# Reading a minibinder's interface with a DUF6509 protein

The target is a DUF6509 family protein from Paenibacillus yanchengensis, or possibly one domain of it: MFKIERSQIVKQHDPYKIIIGDRYECLLELSVEEDDDLYDEKGVMLRVIFAVEPEKSFIAKYEFLTASDNKFIALEMVEEEEAVVLDYCQQNCQ

The starting design is a 64-residue helical minibinder: QSESERLFEEIIRLLKKYREKFSDEEFIFFLSILKKIAENYDEEKRVLYAKRALKAVLKIIAAN

The site on the target joins a loop (Gln12, His13, Asp14, Pro15, Tyr16, Lys17, Ile18, Ile19, Ile20) to strands bearing Arg23, Arg47, Ile49, Ala60 and Lys61. The binder presents helix 2, helix 3 and the turn between them.

Every structure and every change in binding described here is predicted, not measured. Each mutant is compared with the parent sequence, the best design up to that point. Edited residues are always the binder's, and the partners they touch are the target's.

## Along helix 2

In helix 2, Glu26 hydrogen-bonds to the target's Tyr16, Ile33 rests on Ile18, and Asn40 lies against Ile49 and Lys61. What follows from changing glutamate 26 to aspartate, isoleucine 33 to valine and asparagine 40 to aspartate?

Prediction: Computed binding goes up, and this mutant becomes the parent sequence. Asp26 and Val33 keep their partners, while Asp40 adds salt bridges to the target's Arg47 and Lys61. That charge pairing plausibly helps, though no edit is tested alone.

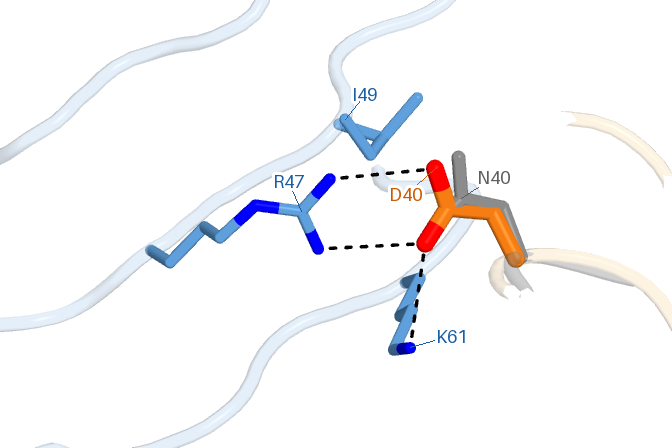
Asparagine 40 to aspartate beside Arg47, Ile49 and Lys61, with the old side chain gray, the new one orange and target residues blue. The close-ups each come from a single predicted structure, whose polar contacts are dashed; the text goes by what most predictions agree on, which may be fewer bonds.

## Facing the target's loop

Glu25 grazes the target's His13, Phe29 covers Asp14, Pro15, Tyr16 and Ile18, and helix 3's Arg52 touches Ile18 and Ile20 while hydrogen-bonding to the loop backbone. How do glutamate 25 to tyrosine, phenylalanine 29 to arginine and arginine 52 to asparagine fare?

Prediction: Predicted affinity is much lower. Tyr25 hydrogen-bonds to His13, but Arg29 touches only His13 and Asn52 only Ile18. Losing nonpolar cover over the loop may be the cost.

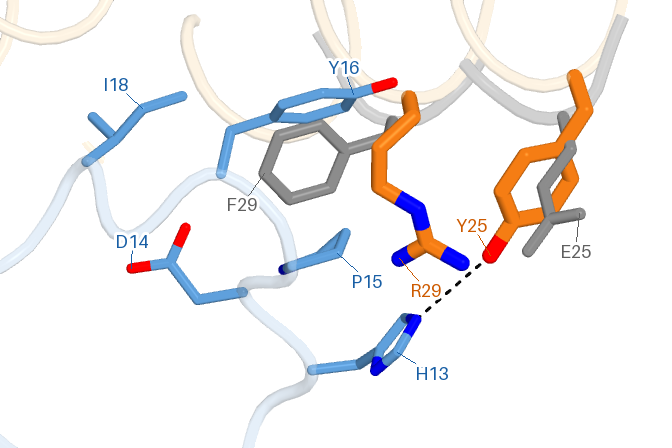
Phenylalanine 29 to arginine and glutamate 25 to tyrosine, with target residues His13 to Tyr16 and Ile18.

Glu9 in helix 1 has no lasting target partner, while in helix 3 Leu48 brushes Ile20 and Ile60 meets Tyr16. What about glutamate 9 to lysine, leucine 48 to isoleucine and isoleucine 60 to valine?

Prediction: The mutant is less likely to bind, by the model. Val60 still meets Tyr16, and neither Lys9 nor Ile48 engages the target. The contacts do not explain the drop.

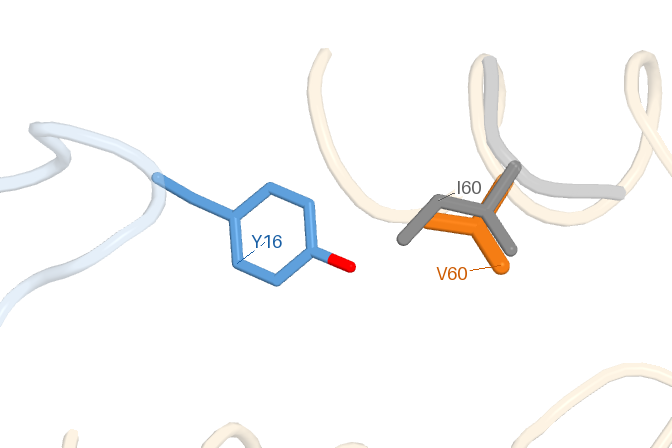
Isoleucine 60 to valine beside the target's Tyr16.

Phe29 and Arg52 hold the loop, and Ile37 only skims the target's Ile18. What happens with phenylalanine 29 to leucine, isoleucine 37 to phenylalanine and arginine 52 to lysine?

Prediction: Predicted binding is far weaker. Phe37 reaches Ile18 and Ile19, but Leu29 keeps only Pro15 and Tyr16, and Lys52 makes no backbone hydrogen bonds. The binder's Val33 also leaves Ile18, perhaps displaced by the new ring.

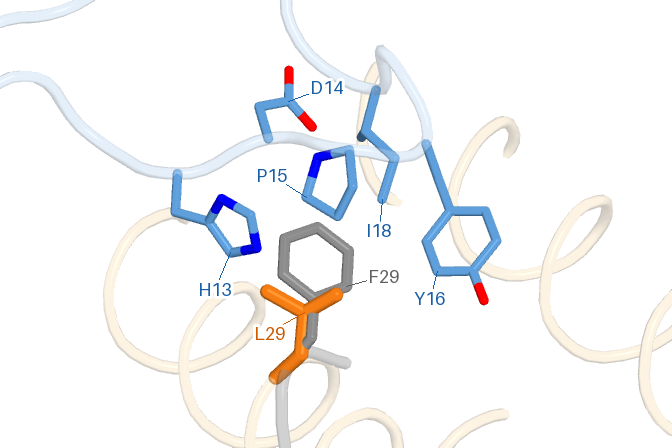
Phenylalanine 29 to leucine, with target residues His13 to Tyr16 and Ile18.

Glu39 hydrogen-bonds through backbone to the target's Lys61. Helix 3's Tyr49 lies on Ile18 and Ile19 and hydrogen-bonds to Arg23, near Arg52's hold on the loop. What do glutamate 39 to isoleucine, tyrosine 49 to lysine and arginine 52 to methionine do?

Prediction: Computed binding falls sharply, with no reliable placement of the binder. Lys49 would put a positive charge near Arg23, one possible cause.

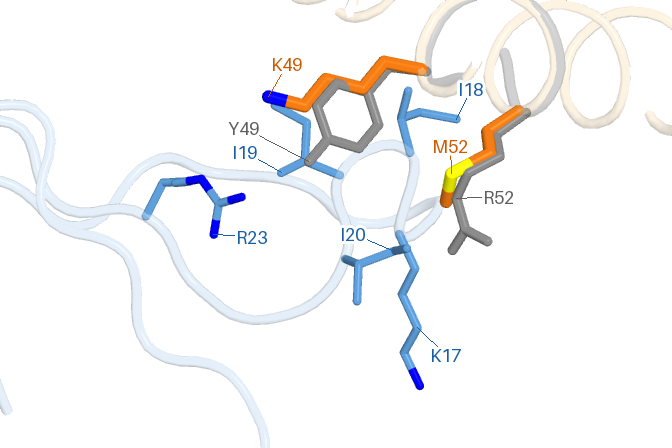
Tyrosine 49 to lysine and arginine 52 to methionine, overlaid on the parent's pose, with target residues Lys17 to Ile20 and Arg23.

With Glu25 near the target's His13, Phe29 across the loop and Tyr49 bonded to Arg23, what comes of glutamate 25 to lysine, phenylalanine 29 to tryptophan and tyrosine 49 to glutamine?

Prediction: Much weaker binding is predicted. Lys25 finds no partner, Trp29 misses Ile18, and Gln49 trades Arg23 for the backbone of Ile20. The binder's Asp40 loses Arg47 too, suggesting a shift away from the strands.

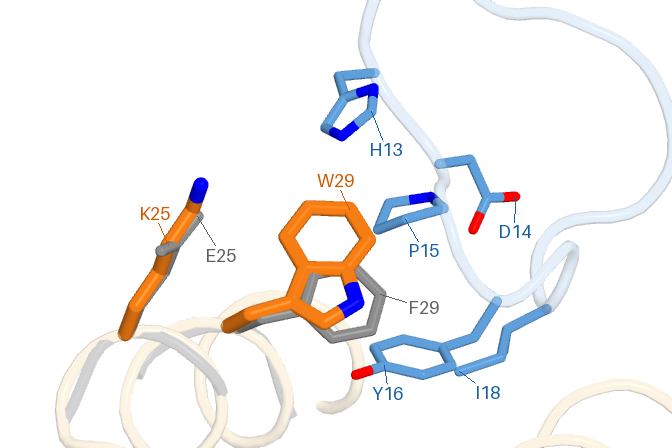
Phenylalanine 29 to tryptophan and glutamate 25 to lysine, the parent overlaid on the new pose, with target residues His13 to Tyr16 and Ile18.

Opposite Phe29's loop contacts, helix 3's Ala53 sits on the target's Ile18, and Ala56 brushes Tyr16 and Ile18. How does the model treat phenylalanine 29 to serine, alanine 53 to glutamate and alanine 56 to leucine?

Prediction: This mutant is far less likely to bind, and the model cannot settle on a complex. Serine offers little nonpolar surface, and Glu53 would probably bury a charge against Ile18.

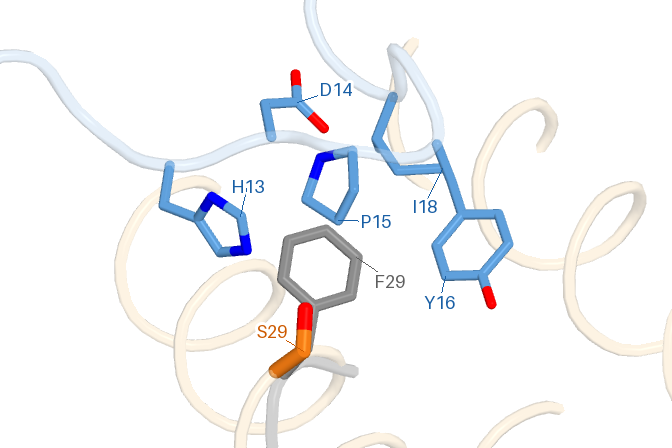
Phenylalanine 29 to serine, overlaid on the parent's pose, with target residues His13 to Tyr16 and Ile18.

## Between Tyr16 and the strands

Asp26 and Ile60 both contact the target's Tyr16, and Asp40 pairs with Arg47 and Lys61. What results from aspartate 26 to lysine, aspartate 40 to asparagine and isoleucine 60 to valine?

Prediction: Predicted affinity is much lower. Val60 keeps Tyr16, but Lys26 hardly reaches it, and Asn40 only grazes the target's Ala60 and Lys61. Loosening both ends of helix 2 together may be responsible.

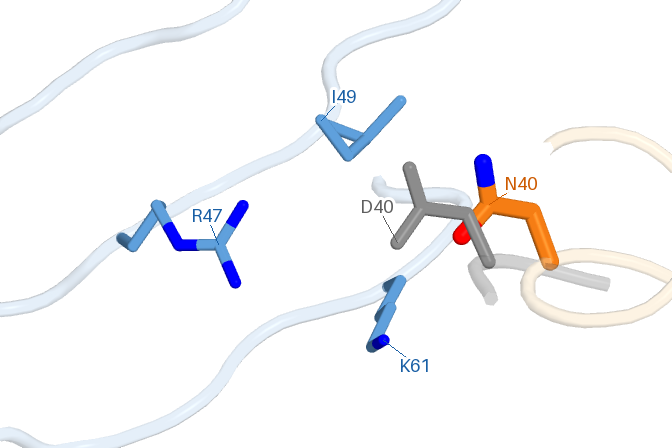
Aspartate 40 to asparagine beside the target's Arg47, Ile49 and Lys61.

Glu25 and Lys36 lightly touch the target's His13 and Gln12 respectively, while Asp26 bonds to Tyr16. What of glutamate 25 to phenylalanine, aspartate 26 to methionine and lysine 36 to tyrosine?

Prediction: Computed binding goes down steeply. Phe25 gains Pro15 and Tyr36 gains Ile19 and Arg23, but Met26 cannot keep the Tyr16 hydrogen bond, and the binder's Tyr49 loses its bond to Arg23. Added packing apparently does not replace these polar links.

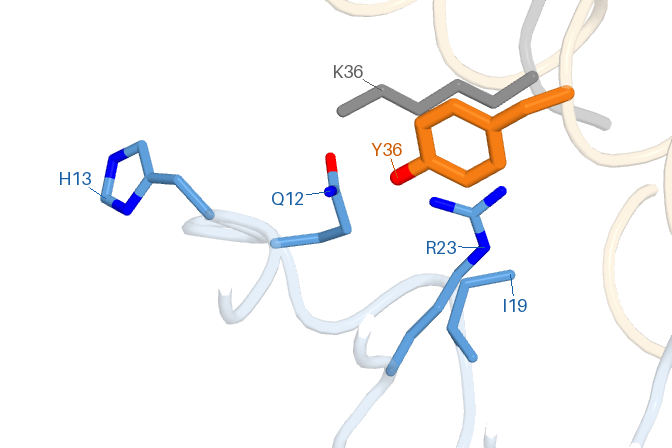
Lysine 36 to tyrosine, with the target's Gln12, His13, Ile19 and Arg23.

## Around the target's Ile18

Phe29 spans four loop residues, Glu39 makes its backbone bond with the target's Lys61, and Arg52 bonds to the backbone of Lys17 and Ile18. Where do phenylalanine 29 to isoleucine, glutamate 39 to aspartate and arginine 52 to glutamate lead?

Prediction: Predicted binding is stronger, and this mutant is the new parent sequence. Ile29 moves to His13 and Pro15, Asp39 keeps the Lys61 bond, and Glu52 touches Ile18 without hydrogen bonds. The binder's Phe30 and Ile37 now reach Ile18 and Ile19 respectively. An acid may suit the neighbourhood of Lys17, but no salt bridge appears, and the contacts leave the gain largely unexplained.

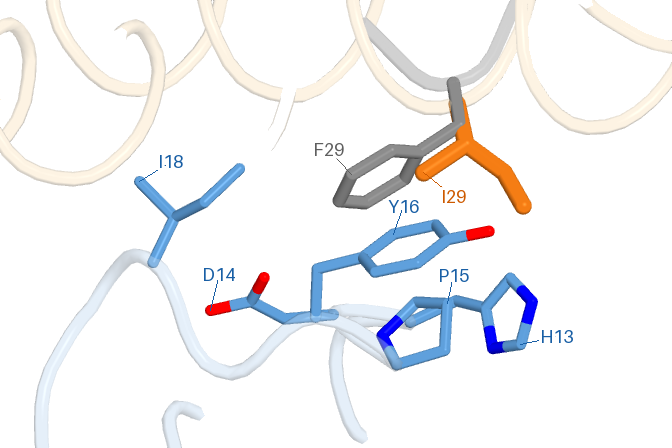
Phenylalanine 29 to isoleucine, with target residues His13 to Tyr16 and Ile18.

Glu25 skims the target's His13, Phe30 lies against Tyr16 and Ile18, and Ala53 meets Ile18. What is the effect of glutamate 25 to asparagine, phenylalanine 30 to glutamate and alanine 53 to proline?

Prediction: Expected affinity is far lower, and no dependable pose emerges. Glu30 would bring charge into a hydrophobic patch, and proline probably disrupts helix 3.

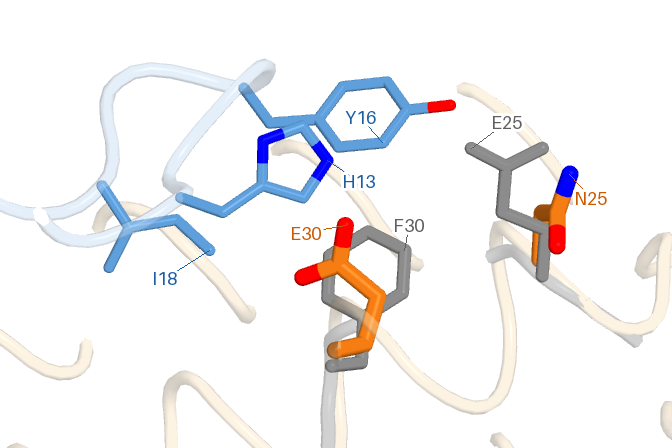
Phenylalanine 30 to glutamate and glutamate 25 to asparagine, overlaid on the parent's pose, with the target's His13, Tyr16 and Ile18.

Lys36 rests on the target's Gln12, Asp40 bridges Arg47 and Lys61, and Ile60 touches Tyr16. How about lysine 36 to histidine, aspartate 40 to asparagine and isoleucine 60 to glutamate?

Prediction: Computed binding is about unchanged, so the parent stays. His36 adds the target's Arg23 and Ile49, Asn40 hydrogen-bonds to Arg47, and Glu60 keeps Tyr16. The salt bridges seem replaceable when other contacts compensate.

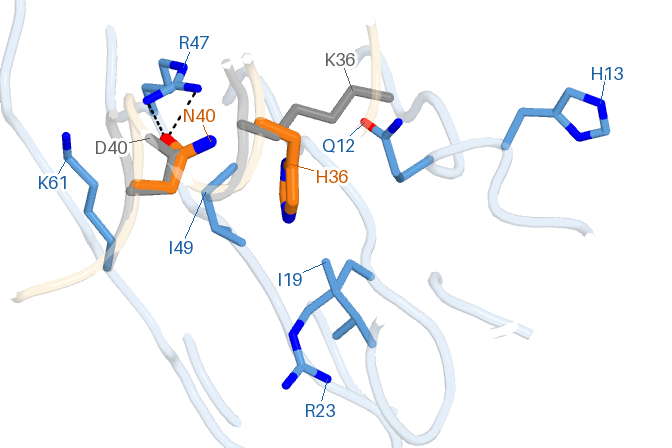
Aspartate 40 to asparagine and lysine 36 to histidine, with target residues including Gln12, Arg23, Arg47, Ile49 and Lys61.

Val33 and Ala53 flank the target's Ile18, and Ile37 touches Ile19. What follows valine 33 to threonine, isoleucine 37 to glycine and alanine 53 to tryptophan?

Prediction: By the model, binding is much less likely, and the binder's position is uncertain. Threonine and glycine remove nonpolar surface, while tryptophan is probably too large for alanine's space.

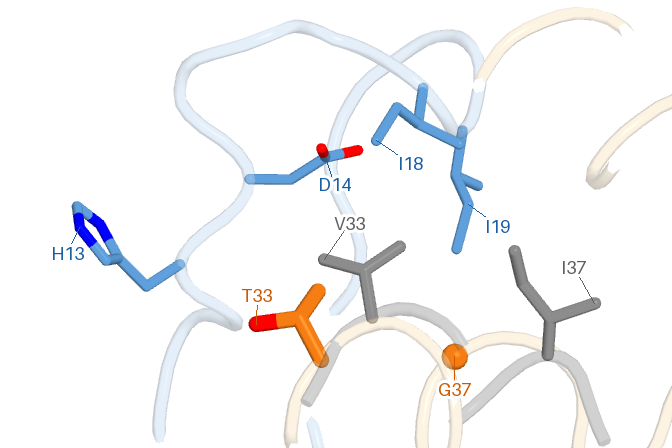
Valine 33 to threonine and isoleucine 37 to glycine, overlaid on the parent's pose, with the target's His13, Asp14, Ile18 and Ile19.

## The binder's aromatic side chains

Phe30 contacts the target's Tyr16 and Ile18, Asp39 bonds through backbone to Lys61, and Tyr49 meets Ile19 and Arg23. How do phenylalanine 30 to tyrosine, aspartate 39 to asparagine and tyrosine 49 to tryptophan perform?

Prediction: Predicted binding is far weaker, without a trustworthy complex. Both rings grow and may no longer fit, and tryptophan lacks the hydroxyl suited to Arg23.

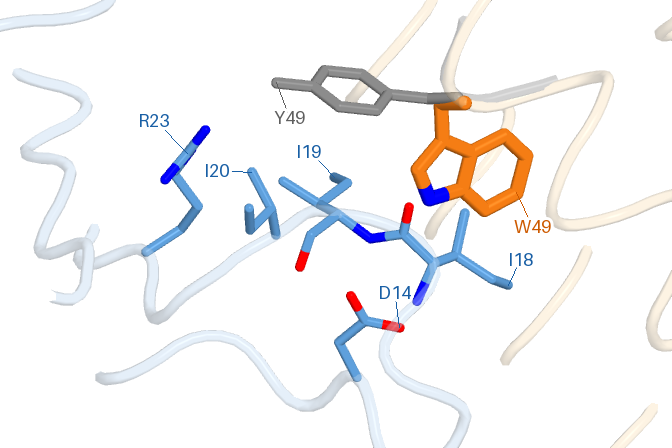
Tyrosine 49 to tryptophan, overlaid on the parent's pose, with the target's Asp14, Ile18 to Ile20 and Arg23.

Glu25 is near the target's His13, Phe30 on Tyr16 and Ile18, and Asp39 at Lys61. What happens with glutamate 25 to methionine, phenylalanine 30 to tyrosine and aspartate 39 to glutamate?

Prediction: Computed binding drops heavily, and the model finds no convincing arrangement. Tyr30 is shared with the previous mutant, hinting that a hydroxyl fits poorly here.

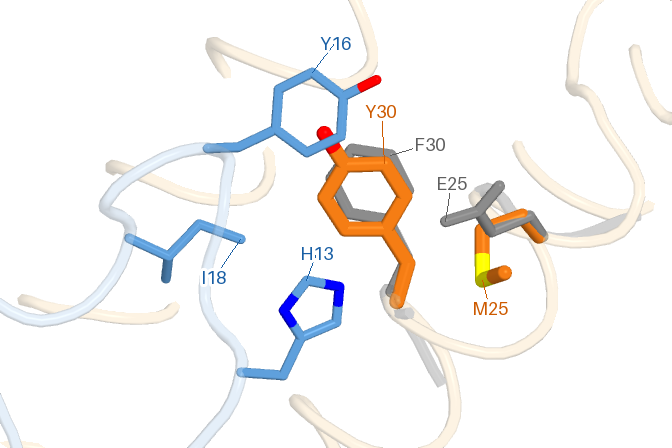
Phenylalanine 30 to tyrosine and glutamate 25 to methionine, overlaid on the parent's pose, with the target's His13, Tyr16 and Ile18.

Ile29 touches the target's His13 and Pro15, Tyr49 meets Ile19 and Arg23, and Glu52 rests on Ile18. What do isoleucine 29 to phenylalanine, tyrosine 49 to phenylalanine and glutamate 52 to aspartate bring?

Prediction: Predicted affinity is lower. Phe29 regains its broad loop contact and Asp52 keeps Ile18, but the binder's Phe30 leaves Ile18. Phe49 keeps Ile19 without bonding to Arg23, a likely part of the loss.

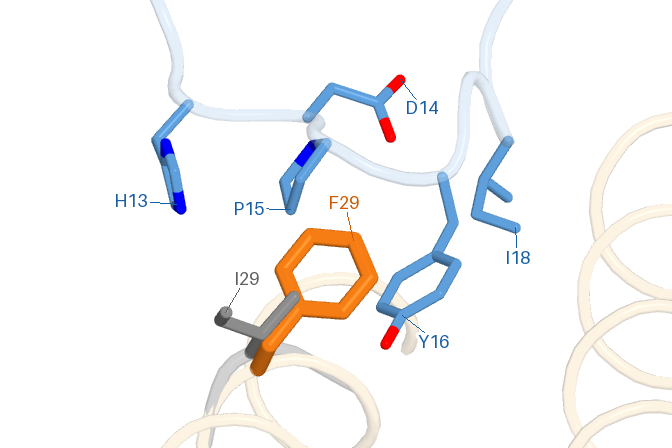
Isoleucine 29 to phenylalanine, with target residues His13 to Tyr16 and Ile18.

## What this target wants

The best design carries Asp26, Ile29, Val33, Asp39, Asp40 and Glu52, with a confidently modelled interface and much stronger predicted binding than the start: QSESERLFEEIIRLLKKYREKFSDEDFIIFLSVLKKIADDYDEEKRVLYAKEALKAVLKIIAAN

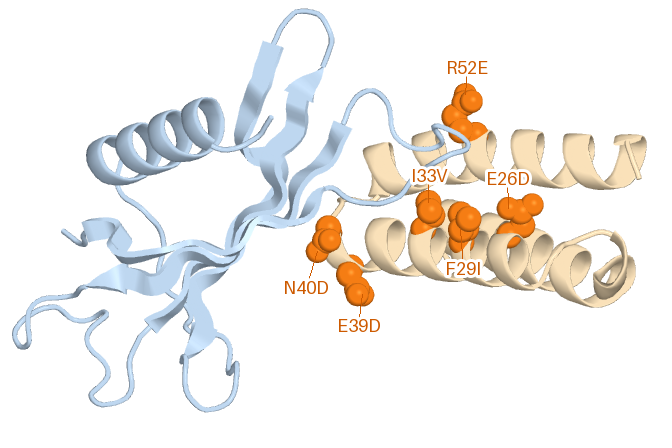
The final complex, target pale blue and binder pale orange, with side chains that differ from the start as orange spheres.

Because edits come in threes, these preferences are inferences. The predictions favor a snug nonpolar surface over the target's Tyr16, Ile18 and Ile19, built from the binder's Phe30, Val33, Ile37 and small Ala53, with Ile29 against Pro15.

Around it they favor polar anchors on the binder: Asp26 for Tyr16, Tyr41 and Tyr49 for Arg23, and Asp40 for Arg47 and Lys61, though asparagine can serve there in some settings. Glutamate at 52 is acceptable despite forgoing arginine's hydrogen bonds.

They disfavor charge or extra bulk at binder positions 30 and 53, proline in helix 3, replacing Tyr49, and losing the hydrogen bond from position 26 to the target's Tyr16.